Side-chain changes in a nanobody against a Flavobacteriaceae endonuclease

A lysine in a loop, with a glycine and a phenylalanine just after it, is the landmark of this site on an endonuclease from Flavobacteriaceae. The binder is a nanobody (VHH). All structures and binding outcomes here come from computation, not from experiments.

Target sequence: MTQSKSSSFIIYKAENTQNGFVYVGATKKSIDDRKKDHLKKSKKGKSYAFQNAIATYGAEVFRWEQIDTAVSTNELAKKEKEYILEYNSKEQGYNSDSGGGIQKTVYQYDMLTGVLVNKYSNLTLAGALVDLNKQDLSSVCLSVNKVCKGFYWTYGCYDKFPLAKDKRRKKVAQYTLEGKLIKEFNSVAEASKYSGCNKTSIAKVCREERKTCGGCFWEYL

Starting nanobody: QVQLQESGGGLVQAGGSLRLSCAASGSISNIEYMGWYRQAPGKEREFVAAITSSGSTVYADSVKGRFTISRDNAKNTVYLQMNSLKPEDTAVYYCAVARGTFSDLPYWGQGTQVTVSS

Residues are numbered sequentially along each chain, not by an antibody scheme. Each mutant is made from, and compared with, the best design so far, called the parent.

S54Q lengthens a CDR2 serine whose partners are unknown, since the starting nanobody cannot be placed reliably on the target. Predicted affinity is about the same. The mutant has no dependable placement either, and the parent keeps serine.

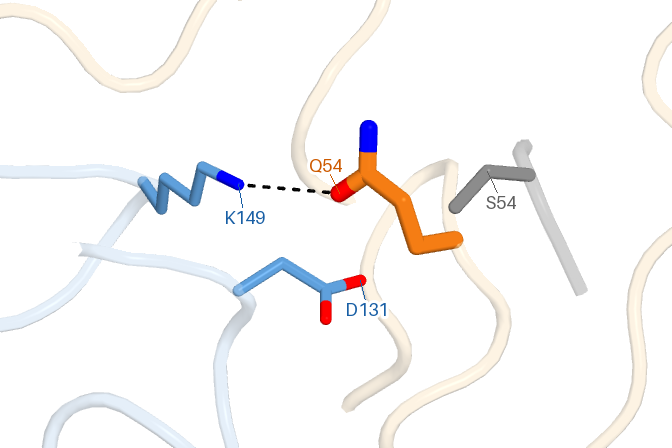
S54Q near target D131 and K149, with the old side chain gray, the new one orange and target residues blue. These views use one predicted model apiece and draw its polar contacts as dashes; the text goes by what most predictions agree on, which may be fewer bonds.

V58I adds a methyl group to a CDR2 valine, again with no known partners. This mutant is predicted to bind worse and is dropped. Its position on the target remains uncertain, so contacts cannot explain the loss.

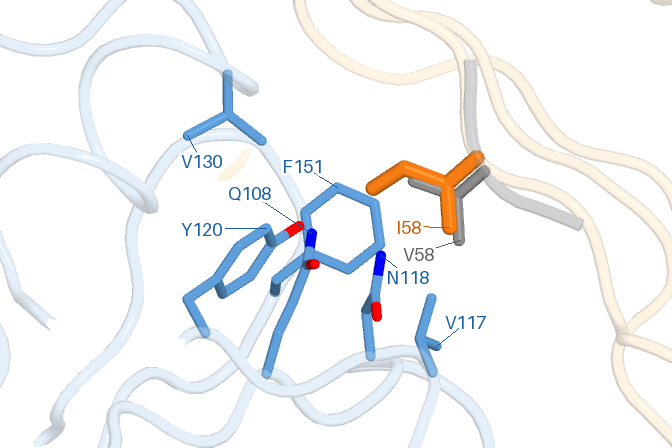
V58I with target Q108, V117, Y120 and F151.

L105R puts a positive charge in place of a CDR3 leucine in the still unplaced nanobody. The calculation favors the change, and the mutant becomes the parent. The nanobody now has a defined pose, yet R105 makes no consistent contact with the target, so any benefit may be indirect.

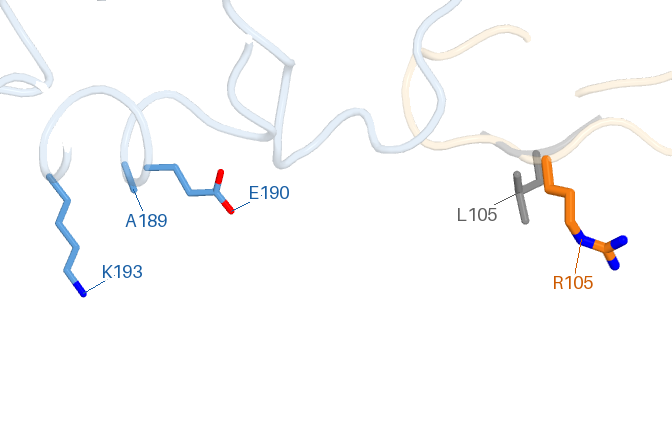
L105R with target A189, E190 and K193.

S103P replaces a CDR3 serine that has no regular partner on the target. Predicted affinity is far lower, and serine stays. The mutant no longer docks convincingly, perhaps because proline restricts the backbone and prevents a shape the loop needs.

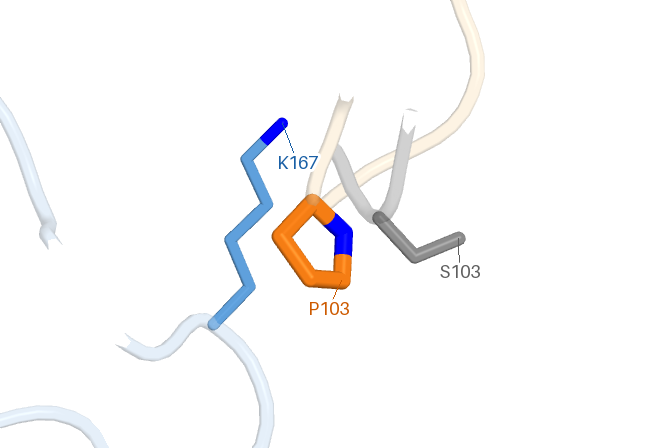
S103P laid onto the parent's pose, with target K167.

Y33Q removes a CDR1 tyrosine that hydrogen-bonds to target D110 and lies against L112, G150 and F151. The change is predicted to be very damaging and is discarded. No reliable pose remains. Glutamine can form hydrogen bonds too, so the likelier loss is the broad ring that covers this largely nonpolar patch.

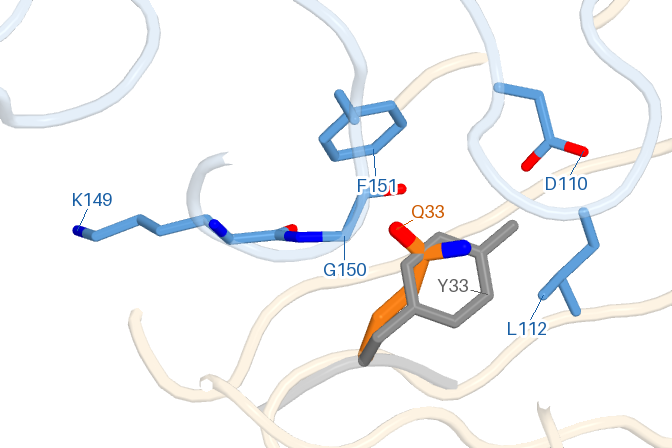
Y33Q laid onto the parent's pose, with target D110, L112, G150 and F151.

S54G strips the side chain from the CDR2 serine, which now grazes target D131 and K149. It is predicted to be tolerated, with no real gain, so the parent stands. Glycine holds no lasting contact, which suggests that the serine contributes little at this stage.

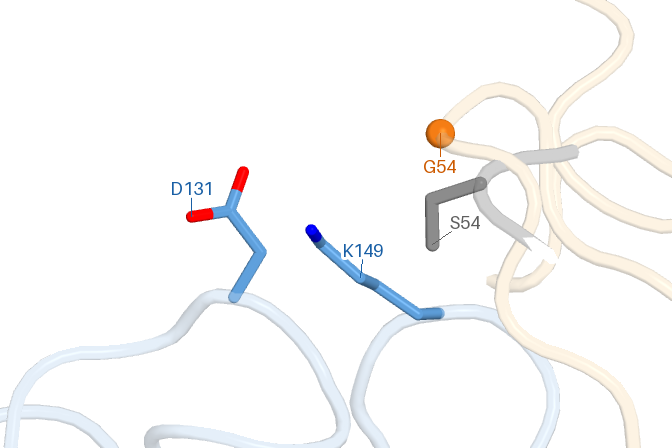
S54G beside target D131 and K149.

V58W puts a large aromatic side chain where the CDR2 valine rests on target V117 and F151. The mutant outperforms the parent in silico and replaces it. W58 keeps those contacts, adds packing against target Q108 and L129, and hydrogen-bonds to Q108 and Y120. Binder S56 also settles against L129. Tryptophan probably suits this mixed surface by offering reach and a polar ring NH, which valine and isoleucine both lack.

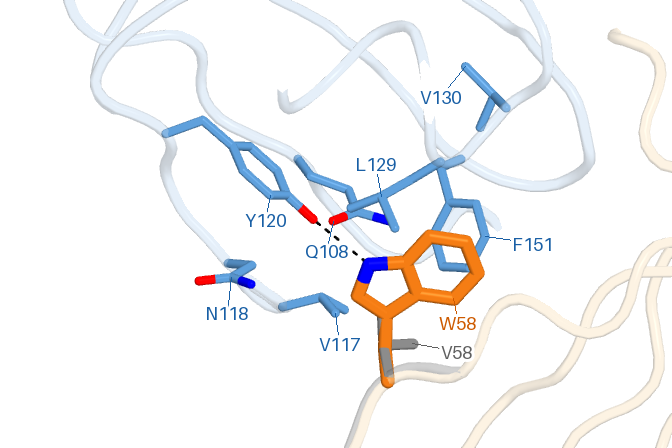
V58W with target Q108, V117, Y120, L129 and F151, the old binder laid onto the new pose.

D104N neutralizes a CDR3 aspartate that makes no persistent target contact. Predicted affinity is higher, and the change is carried forward. N104 only brushes target M111, N145 and V147, but the pose shifts. Binder Y33 and T52 now pack against target K149, and T101 forms a backbone-to-backbone hydrogen bond with it. In exchange, binder G100 loses its backbone bonds to target K149 and G150, and F102 its packing against target N145. Removing the charge may let the loops settle better around the lysine.

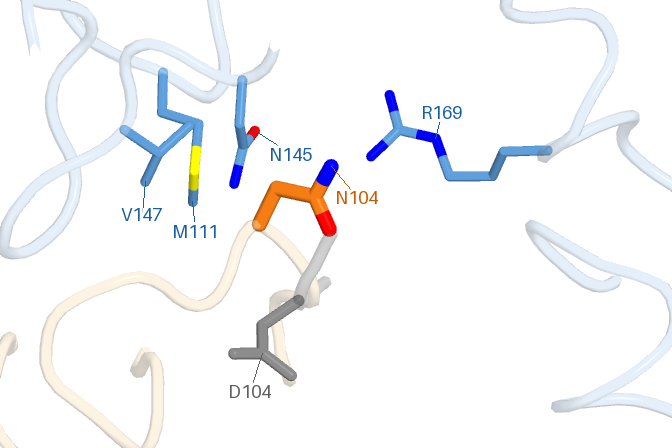
D104N with target M111, N145 and V147.

S103V places a branched, nonpolar residue at the CDR3 serine, now in light contact with target M111 and V147. The calculation disfavors it, and it is set aside. Valine meets target L221 in a shifted pose, while binder F102 loses its backbone hydrogen bond to target N145. As with proline, the loop may accommodate a less flexible residue poorly.

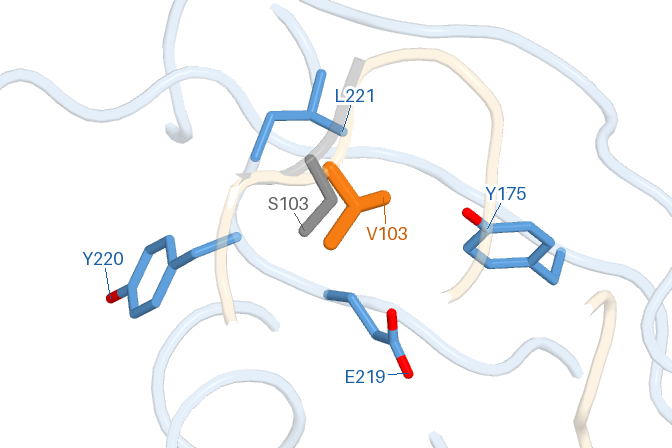
S103V with target Y175, E219, Y220 and L221, the old binder laid onto the new pose.

N104E puts an acid back in CDR3, where asparagine skims target M111, N145 and V147. The mutant is predicted to bind worse, so asparagine remains. E104 finds no stable partner and the pose moves. Binder T52 leaves target K149, and F102 loses both its packing against target V140 and its backbone bond to N145. Aspartate and glutamate both trail asparagine, which points to negative charge as the problem.

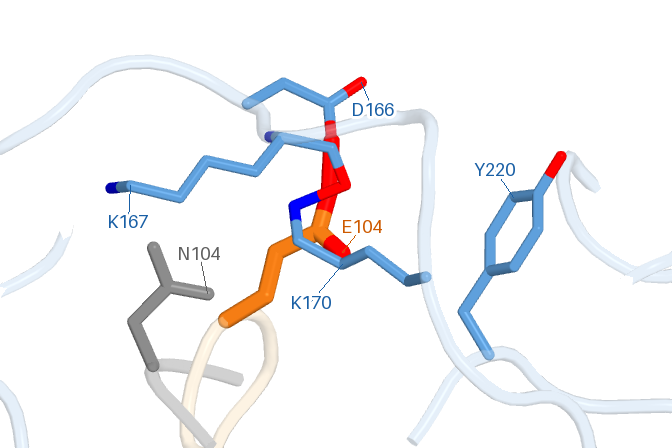
N104E with target D166, K167, K170 and Y220, the old binder laid onto the new pose.

T101Y enlarges the CDR3 threonine that lies against target K149 and pairs with its backbone. It underperforms in silico and is not kept. Tyrosine preserves both interactions and also reaches target L132, C148 and G179. The contacts do not explain the decline, a reminder that touching more of the target need not help.

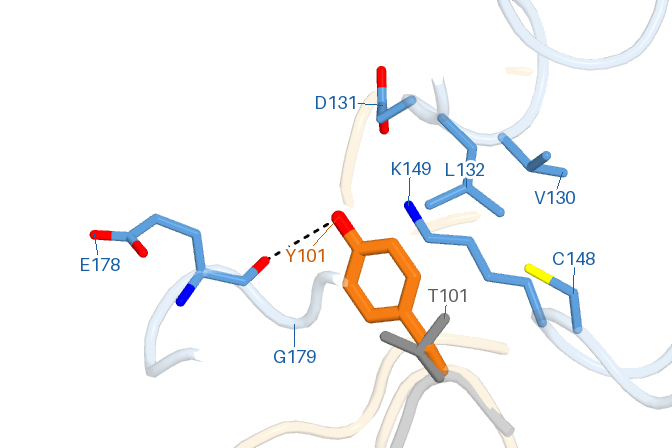
T101Y with target L132, C148, K149 and G179, the old binder laid onto the new pose.

S53G + P106A alters a CDR2 serine at the fringe of target K149 and a CDR3 proline that sits on target L112. Together they are predicted to be advantageous, and both enter the parent. G53 has no consistent contact, while A106 still rests on L112. Extra backbone freedom may ease the fit, but neither change is tested alone, so neither can take the credit.

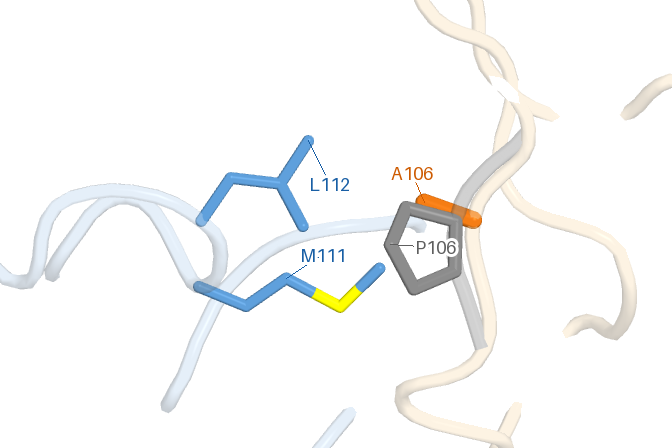
P106A with target M111 and L112, the old binder laid onto the new pose.

F102K replaces a CDR3 phenylalanine that nestles among target V140, C148 and Y175 and makes a backbone hydrogen bond to N145. Predicted affinity is lower, and phenylalanine is retained. Lysine keeps the backbone bond but loses the packing. Elsewhere, binder S29 hydrogen-bonds to the backbone of target G179, R99 forms a salt bridge with target E219, and N104 leans on target M111. These gains apparently cannot make up for removing a ring from a hydrophobic patch.

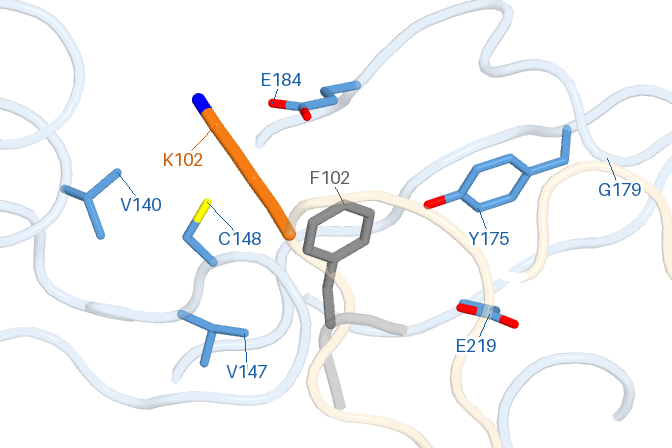
F102K with target V140, C148 and Y175.

E32D shortens a CDR1 glutamate that lies along target K149 and forms a salt bridge with it. The calculation finds little difference, leaving the parent unchanged. Aspartate makes the same contacts, so either acid seems long enough to reach the lysine.

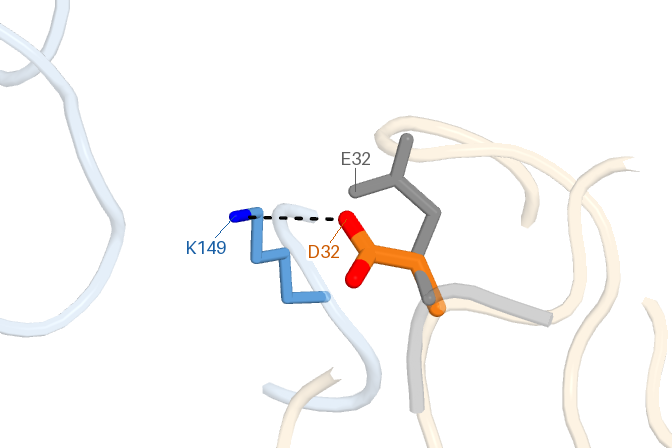
E32D beside target K149.

Y33D + T52I changes the CDR1 tyrosine that now covers target K149, G150 and F151, along with a CDR2 threonine that also touches K149. The mutant is predicted to bind far worse and is rejected. It has no trustworthy pose. Loss of the ring is a plausible cause, given Y33Q, but the effect of T52I cannot be separated out.

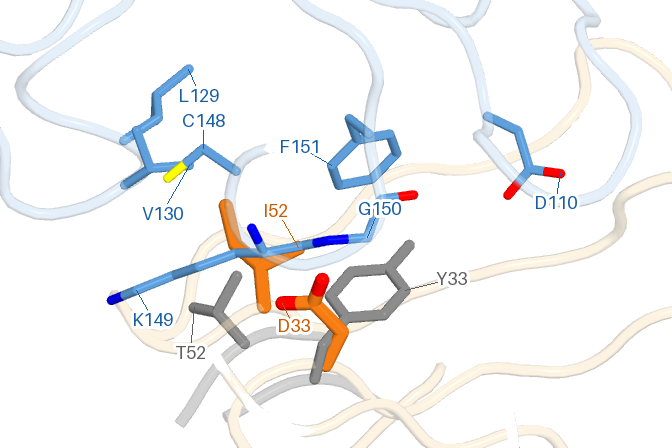
Y33D + T52I laid onto the parent's pose, with target D110, K149, G150 and F151.

G100A adds a methyl group to a CDR3 glycine that only just reaches target E219. The change is disfavored by the calculation, and glycine stays. Alanine packs against target Y175, and binder R99 gains a salt bridge with target E219. These contacts do not account for the result, though the loop may need backbone angles that glycine adopts more easily.

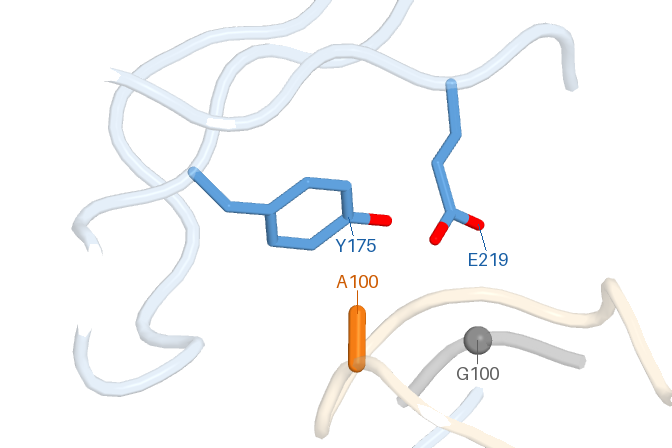
G100A with target Y175 and E219.

The best design overall carries S53G + V58W + D104N + L105R + P106A. It is predicted to bind far better than the starting nanobody, with moderate confidence in the modelled interface.

Final nanobody: QVQLQESGGGLVQAGGSLRLSCAASGSISNIEYMGWYRQAPGKEREFVAAITGSGSTWYADSVKGRFTISRDNAKNTVYLQMNSLKPEDTAVYYCAVARGTFSNRAYWGQGTQVTVSS

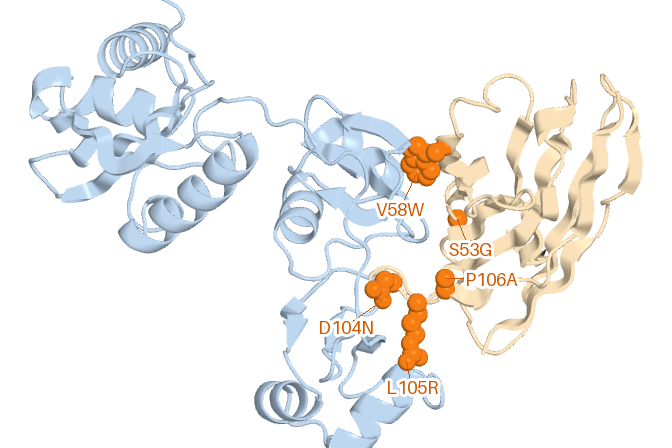
The final complex, with the target pale blue, the binder pale orange and side chains that differ from the start as orange spheres.

Against this target, the predictions favor an aromatic residue from each CDR. Binder Y33 covers target K149, G150 and F151. W58 spans target V117, L129 and F151 while hydrogen-bonding to Q108 and Y120, and F102 occupies the patch formed by target V140, C148 and Y175. Target K149 is further enclosed by an acid of either length at binder position 32, by T52, and by T101 with its backbone hydrogen bond.

Other modelled contacts are not probed by any mutant. Framework Y37, F47 and W108 together cover target D110, L112, T113 and V117, while binder E44 and R99 form salt bridges with target K160 and E208, respectively.

The predictions also favor particular residues where direct contact is light: glycine at binder position 100, serine at 103, neutral asparagine at 104, arginine at 105, and G53 together with A106. They argue against trading the rings at 33 or 102 for polar side chains, and against isoleucine at 58, an acid at 104, or proline or valine at 103. Added bulk at 100 or 101 is also disfavored, even though it brings new contacts.